User: What is the target?

Reply: It is a DUF3291 domain-containing protein from unclassified Rhodobacterales, possibly just one domain of it. The binder is a 72-residue minibinder.

User: Here is the target sequence: MSDGVGHLNVARLRHGWDDPRSAGFVDAVGAINRLAERSAGFVWRLSDEAASEGRADTGEAFGDPRVIWSLSVWTCVDALRHFVTRTAHGAFLRRRSEWFAPMPGPTYVIWPTTLDARPSLAEAAARLDRLAAQGPSLAVFDFDHIPAKSTP

The binder starts as: SRRARRRAEYREQRVEFVALLKLAIETKADLKLADRQFIVDQVREMLEEYREFVTDDDRAEFESLIRQFMPN

Here is the predicted structure of the unmutated complex.
């Protein structure tokens, strides 16, 4: 029985992380991550440092080194939704075509997990692949297809 | 040292929050007042936490950005 949710969001940069044309996004993303850490219901996120120490290979996980990611654990879907809608979604959505190339399929996935789970990037990427290939289910979903918690 | 590490932490957070506020000003119509206040509160908590490194120029820049970001 799960008592939280995991979340992976991905995007493909048009111009690379170090390109000046990405600076509007790149400079702001750290503050977004700090806002997440101070939000109600936040549990954990995979930092860039921990991903590097675990030897997570972005190319291996996503097949494209320009794919950037955010991986986190939250106490519930509502806490995650509130954070996404109030901080990153609005600010980045309006200018996303400036920074990001289109991606085929879904760009985020949610799954039930325990609060002490610390998923790897590869595990999260596999869940996104499953959502893309098979659609939403009890195991992987999006905000439009949140499973009922239980059936009596 | 701890002081040097904390100064570097402040410098990094300053750049990040300045960039976020500039971006958020462009999307001001998409955020509710309570959500804007949450962001401003986090900026002000950061400025208090690192007050020993915050210059007068930094304060002026943040107050100008906050003024543009928040309705009067």
């Amino acid at each position: 029985m799960s008592d939280g949710v995991g979340h992976l969001n991905v995007a493909r940069l048009r111009h690379g992380w170090d390109d000046p044309r990405s600076a509007g996004f790149v400079d702001a993303v750290g503050a977004i991550n700090r806002l997440a850490e101070r939000s109600a219901g936040f549990v954990w996120r995979l930092s860039d440092e921990a991903a590097s120490e675990g030897r997570a290979d972005t190319g291996e996980a996503f097949g494209d080194p320009r794919v950037i990611w955010s991986l986190s654990v939250w106490t519930c879907v509502d806490a995650l939704r509130h954070f996404v809608t109030r901080t990153a979604h609005g600010a980045f959505l309006r200018r996303r075509s400036e920074w990001f190339a289109p991606m085929p399929g879904p760009t985020y996935v949610i799954w039930p997990t325990t609060l002490d789970a610390r998923p790897s990037l590869a595990e999260a990427a596999a869940r996104l692949d499953r959502l893309a290939a098979q659609g939403p289910s009890l195991a992987v979903f999006d905000f439009d297809h949140i499973p009922a918690k239980s059936t009596p | 040292s701890r002081r040097a590490r904390r100064r570097a932490e402040y410098r990094e957070q300053r750049v990040e929050f300045v960039a976020l506020l500039k971006l958020a000003i462009e999307t001001k119509a998409d955020l509710k007042l309570a959500d804007r206040q949450f962001i401003v509160d986090q900026v002000r908590e950061m400025l208090e936490e690192y007050r020993e490194f915050v210059t007068d120029d930094d304060r002026a820049e943040f107050e100008s950005l906050i003024r543009q970001f928040m309705p009067n």

Where does it sit?

Reply: It lies on a mostly helical site, where the target's Ala31, Ile32, Leu35, Ala91, Phe92 and Trp99 form a nonpolar patch bordered by Arg34, Arg38, Arg86, Arg94 and Arg95. The binder meets it with helices 1 and 2 and the loop between them. Every structure and outcome here is computed, so effects on binding are presumably fair estimates, but none is measured.

User: Each mutant is made from the incumbent, the best design so far, and compared with it. What does E26R do?

Reply: It is predicted to be harmless. Glu26, in the binder's loop, forms a salt bridge with the target's Arg95, whereas Arg26 pairs with the target's Glu98. Trading one ion pair for another may explain the tie. The starting design remains the incumbent.

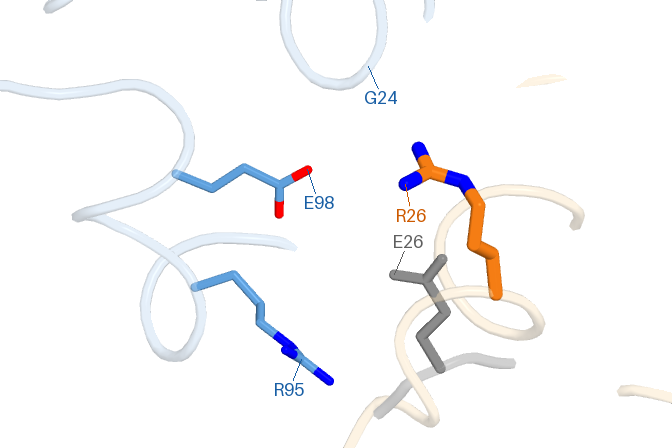
E26R near the target's Arg95 and Glu98, with the old side chain gray, the new one orange and target residues blue. Throughout, dashed lines are the polar contacts of just the one model drawn; a bond that most other predictions lack is treated as absent in the text.

User: What about V15T with F38I?

Reply: That is a large predicted loss, with no reliable placement on the target, so neither is kept. The binder's Val15, in helix 1, only grazes the target's Asp27, while Phe38, in helix 2, rests against the target's Leu35 and Arg86. Losing the broad ring seems the likelier cause, though the replacements are not separated.

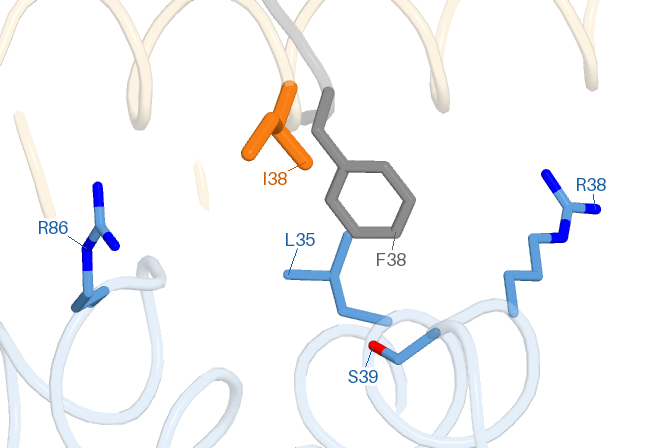
F38I with the target's Leu35, Arg38 and Arg86.

User: And K22R, L23Q and T27P together?

Reply: The modelled interaction gets much weaker, no convincing complex forms, and the mutant is dropped. The binder's Lys22 has no lasting contact, but Leu23 nestles against the target's Ala91, Phe92 and Trp99, and Thr27 against its Gly90, Ala91 and Arg94. Glutamine puts a polar group on a greasy surface and proline restricts the loop; either could be responsible.

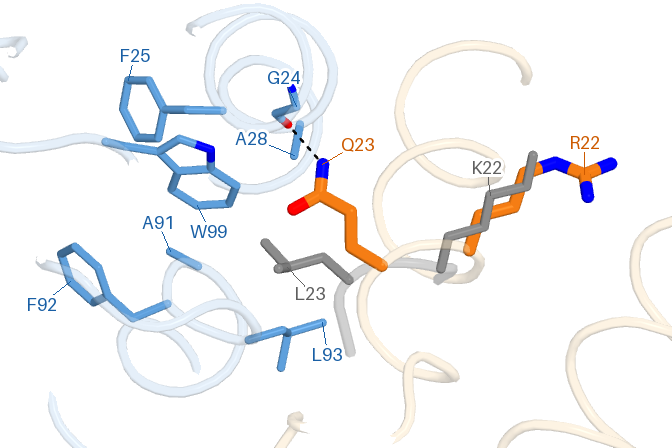
L23Q and K22R near the target's Ala91, Phe92 and Trp99.

User: How do E16L and T27Y fare?

Reply: They are predicted to be very harmful, leaving the binder's position uncertain, and are discarded. Glu16, in binder helix 1, lies over the target's Gly30 and Ala31 and pairs with its Arg34. Leucine cannot make that salt bridge, and tyrosine may be too bulky where the binder's Thr27 sits. Their shares are unknown.

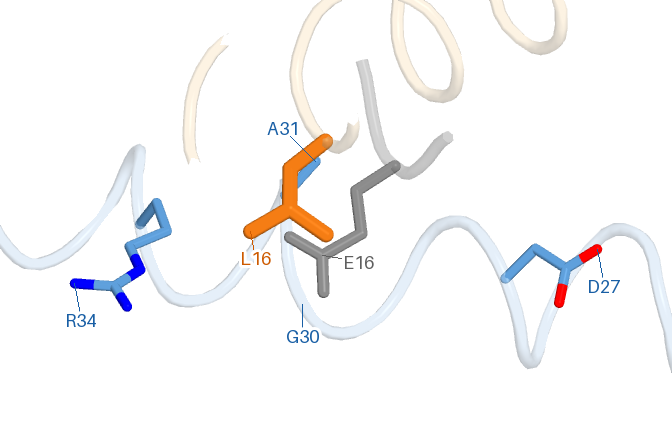
E16L with the target's Gly30, Ala31 and Arg34.

User: Suppose L23K is combined with E26R.

Reply: A large predicted loss follows, without a credible pose, so the incumbent stays. E26R is tolerated alone, which points to L23K. Lysine probably suffers because it brings a charge to where leucine covers the target's Phe92 and Trp99.

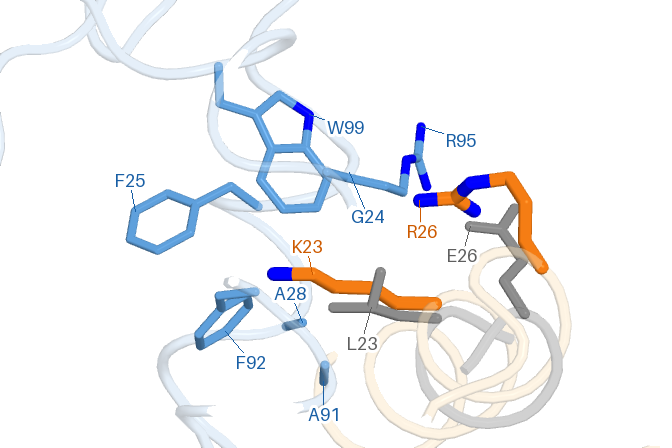
L23K and E26R, overlaid on the incumbent's pose, near the target's Phe92, Arg95 and Trp99.

User: What happens with L20F?

Reply: The modelled interaction gets stronger, and this mutant becomes the incumbent. Leu20, in binder helix 1, touches the target's Ala31, Ile32 and Leu35. Phenylalanine keeps Ala31 and Ile32 and reaches the target's Ala28, Ala91 and Phe92, while the binder's Phe17 takes over Leu35. The larger ring seems to fill the nonpolar patch better, outweighing the loss of the binder's Glu26 salt bridge.

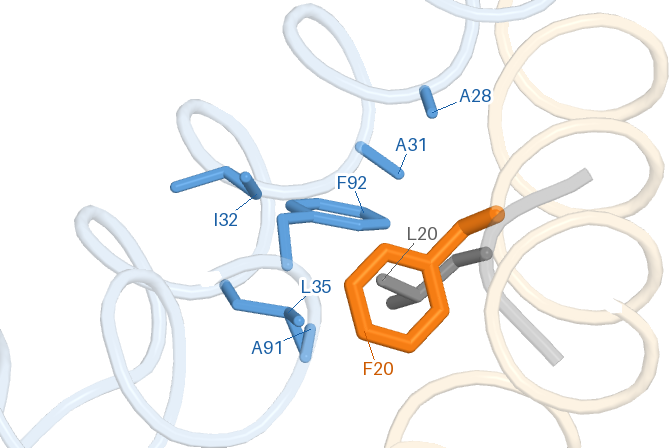
L20F among the target's Ala28, Ala31, Ile32, Leu35, Ala91 and Phe92.

User: What of K28R, D30K and L31I in the loop?

Reply: The set is predicted to be strongly harmful and is not carried forward. Beforehand, the binder's Lys28 and Asp30 brush the target's Arg94, and Leu31 leans on its Gly90. Afterwards the binder shifts, and none of these positions holds a contact. Turning an acid into a base near Arg94 could cause repulsion, but that replacement is not isolated.

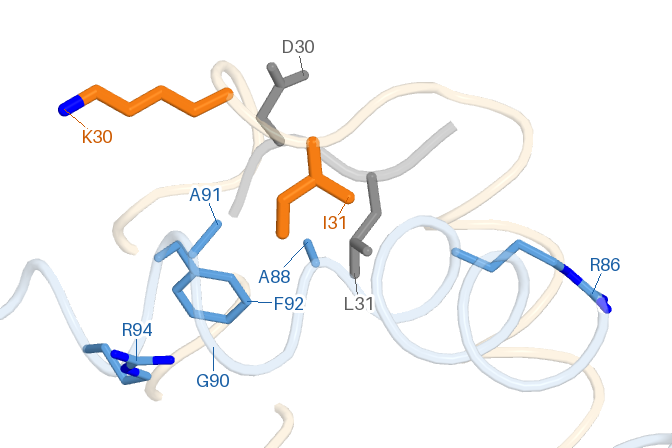
L31I and D30K near the target's Arg86, Gly90 and Arg94.

User: And E12K with E26P?

Reply: They give a predicted gain, and both enter the incumbent. The binder's Glu12, in helix 1, gives up a salt bridge to the target's Arg34, and neither Lys12 nor Pro26 makes a steady contact. Elsewhere, the binder's Leu23, Thr27 and Leu31 pick up the target's Arg95, Arg94 and Arg86, respectively, while other contacts lapse. Proline might steady the loop, but the contacts do not really explain the result.

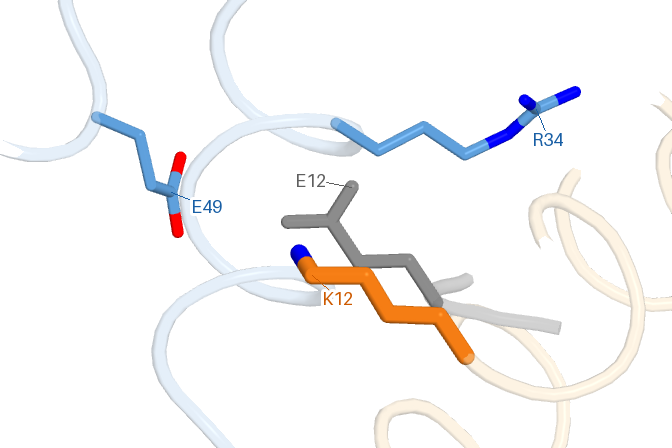
E12K near the target's Arg34.

User: What does K32P do alone?

Reply: The modelled interaction is about unchanged, so the incumbent keeps Lys32. That binder loop residue has no stable partner here. Proline settles against the target's Arg86, apparently adding little.

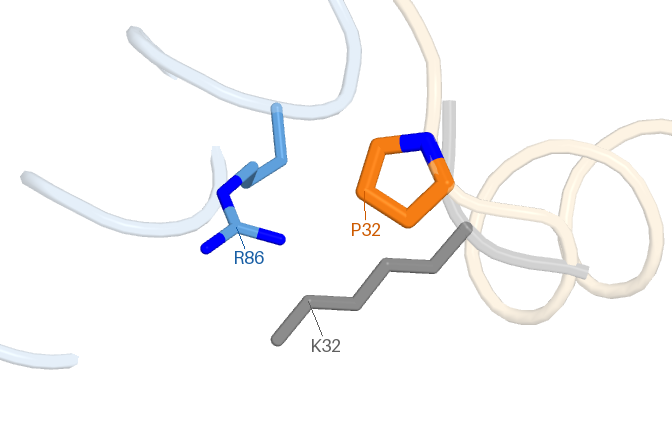
K32P beside the target's Arg86.

User: How about V15H, T27E and L31Q?

Reply: This combination is predicted to be helpful, and all three pass into the incumbent. Where the binder's Val15 barely reaches the target's Asp27, histidine hydrogen-bonds to it. The binder's Glu27 trades threonine's hydrogen bond to the backbone of the target's Ala91 for a salt bridge with its Arg94. The binder's Gln31 replaces leucine's packing on the target's Arg86 with hydrogen bonds to the backbone of Arg86 and Thr87. Each finds a suitable polar partner, so none can take sole credit.

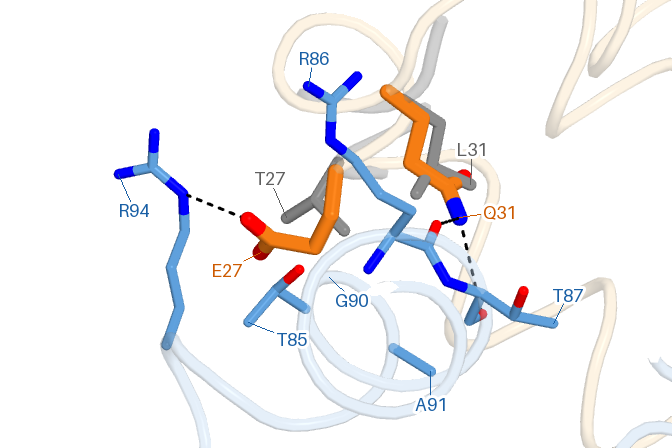
T27E and L31Q with the target's Arg86, Thr87 and Arg94.

User: What comes of K32P, Q42E and Q68R?

Reply: The result is a large predicted loss with no dependable pose, and the mutant is set aside. In the incumbent, Lys32 lies against the target's like-charged Arg86, and Gln42, in helix 2, touches the target's Leu35 and hydrogen-bonds to its Arg38. The binder's Gln68, in helix 3, has no steady contact. Nothing in these contacts accounts for such a drop.

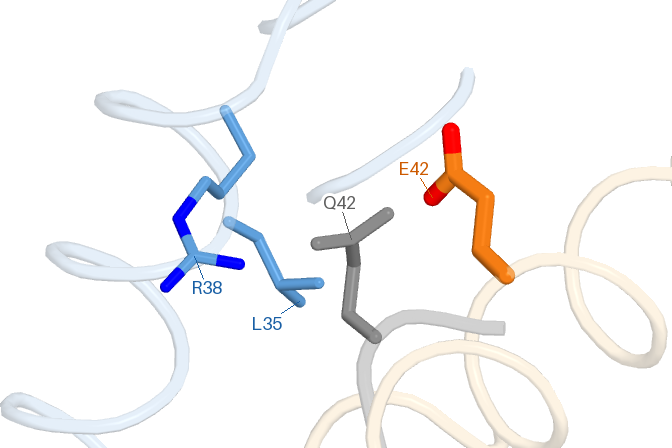
Q42E, overlaid on the incumbent's pose, with the target's Leu35 and Arg38.

User: And L23F with F38L?

Reply: The modelled interaction weakens sharply, the placement becomes unreliable, and the incumbent stands. The binder's Leu23 fits against the target's Phe92 and Trp99, and Phe38 spans the target's Leu35, Arg38 and Thr87. Both stay nonpolar, so shape may be the issue: too much bulk at 23, too little at 38, or both.

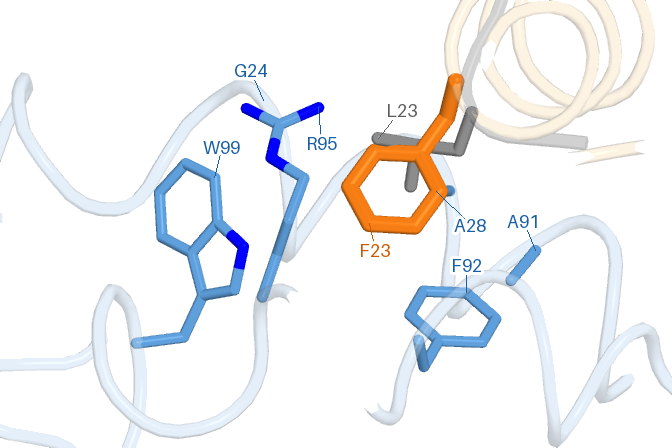
L23F near the target's Ala91, Phe92 and Trp99.

User: What about Q42E with S64D?

Reply: They are predicted to be harmless, with no gain to carry forward. The binder's Glu42 turns glutamine's hydrogen bond with the target's Arg38 into a salt bridge, while position 64, in helix 3, stays out of contact. The target's Arg34 switches partners from the binder's Glu16 to Glu49. These look like roughly even exchanges.

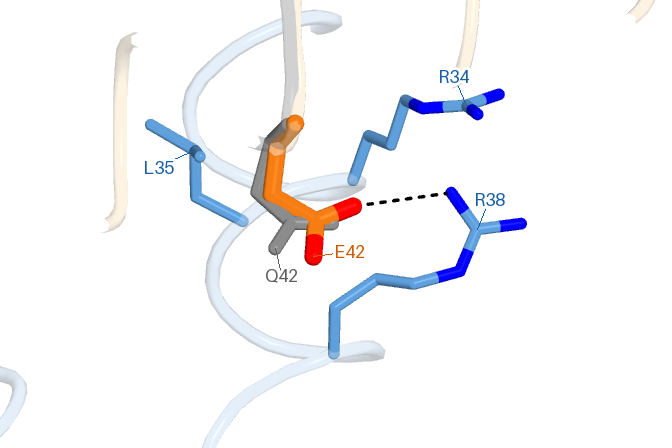
Q42E with the target's Arg34, Leu35 and Arg38.

User: And K32P with Q42E?

Reply: There is no clear predicted gain or loss, so neither is adopted. The binder's Glu42 again pairs with the target's Arg38, and Pro32 lacks lysine's contact with the target's Arg86. This mutant differs from the earlier triple only by lacking Q68R, which implicates Arg68 in that loss, at least in this combination, though no contact shows why.

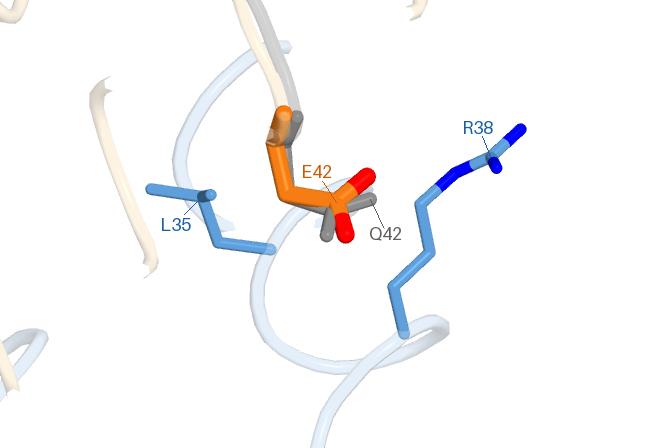
Q42E beside the target's Leu35 and Arg38.

User: How do Q31I and K32P compare?

Reply: The modelled interaction holds roughly level, and the incumbent is retained. The binder's Ile31 loses glutamine's hydrogen bonds to the backbone of the target's Arg86 and Thr87, while Pro32 touches Arg86 without lysine's positive charge. Either the effects offset each other or those bonds contribute little.

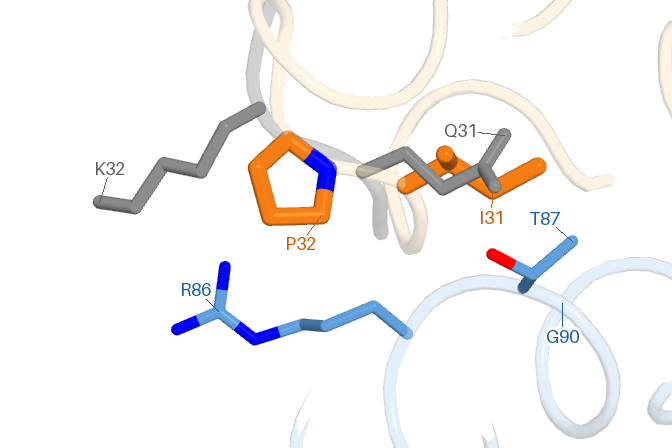
Q31I and K32P near the target's Arg86, Thr87 and Gly90.

User: What do L23N, D35E and I39H do?

Reply: They are predicted to be severely harmful, yield no trustworthy pose, and are left out. Asparagine removes the binder's nonpolar cover from the target's Phe92 and Trp99. In binder helix 2, Asp35 hydrogen-bonds to the target's His82 and pairs with its Arg86, a geometry that longer glutamate may upset. Histidine is more polar than the binder's Ile39, which rests on the target's Leu35 and Thr87. Any of these could contribute.

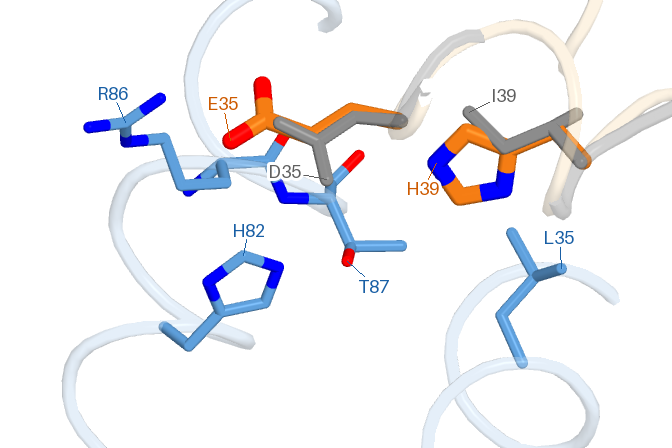
D35E and I39H, overlaid on the incumbent's pose, with the target's Leu35, His82, Arg86 and Thr87.

User: Which design is best overall?

Reply: The mutant carrying E12K, V15H, L20F, E26P, T27E and L31Q shows a large predicted gain over the start, with a confidently modelled interface. Its sequence is: SRRARRRAEYRKQRHEFVAFLKLAIPEKADQKLADRQFIVDQVREMLEEYREFVTDDDRAEFESLIRQFMPN

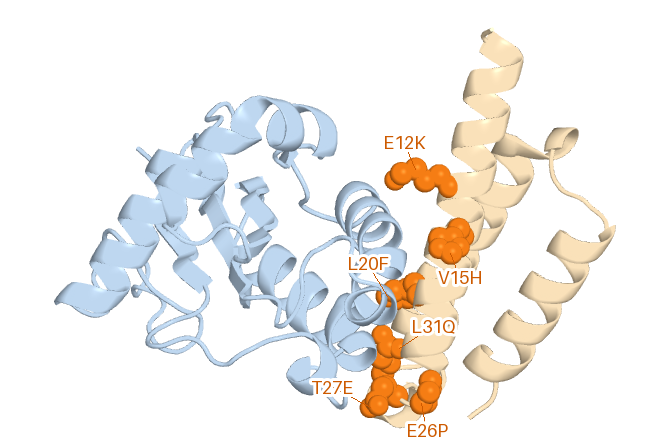
The whole final complex, with the target pale blue, the binder pale orange and side chains that differ from the start as orange spheres.

User: So what does this target want from a binder?

Reply: The predictions favor a well-fitted nonpolar center. That means phenylalanine at binder position 20, the only replacement to help on its own, over the target's Ala31, Ile32 and Leu35. It also means Leu23 against the target's Phe92 and Trp99, and Phe17, Phe38 and Ile39 around its Leu35.

At the rim, they favor acids facing arginines: the binder's Glu16, Glu27, Asp35 and Glu45 meet the target's Arg34, Arg94, Arg86 and Arg38, respectively. The binder's His15 and Gln31 add hydrogen bonds, though Gln31 may be dispensable, and position 42 accepts glutamine or glutamate. Not every salt bridge matters, since those of the binder's Glu12 and Glu26 disappear in improved mutants.

They disfavor replacing the binder's Leu23, especially with a charge, or shrinking Phe38. Losing its Glu16 or Asp30, or introducing Arg68, also looks risky. All these warnings come from mutants with several replacements, so individual blame remains an inference.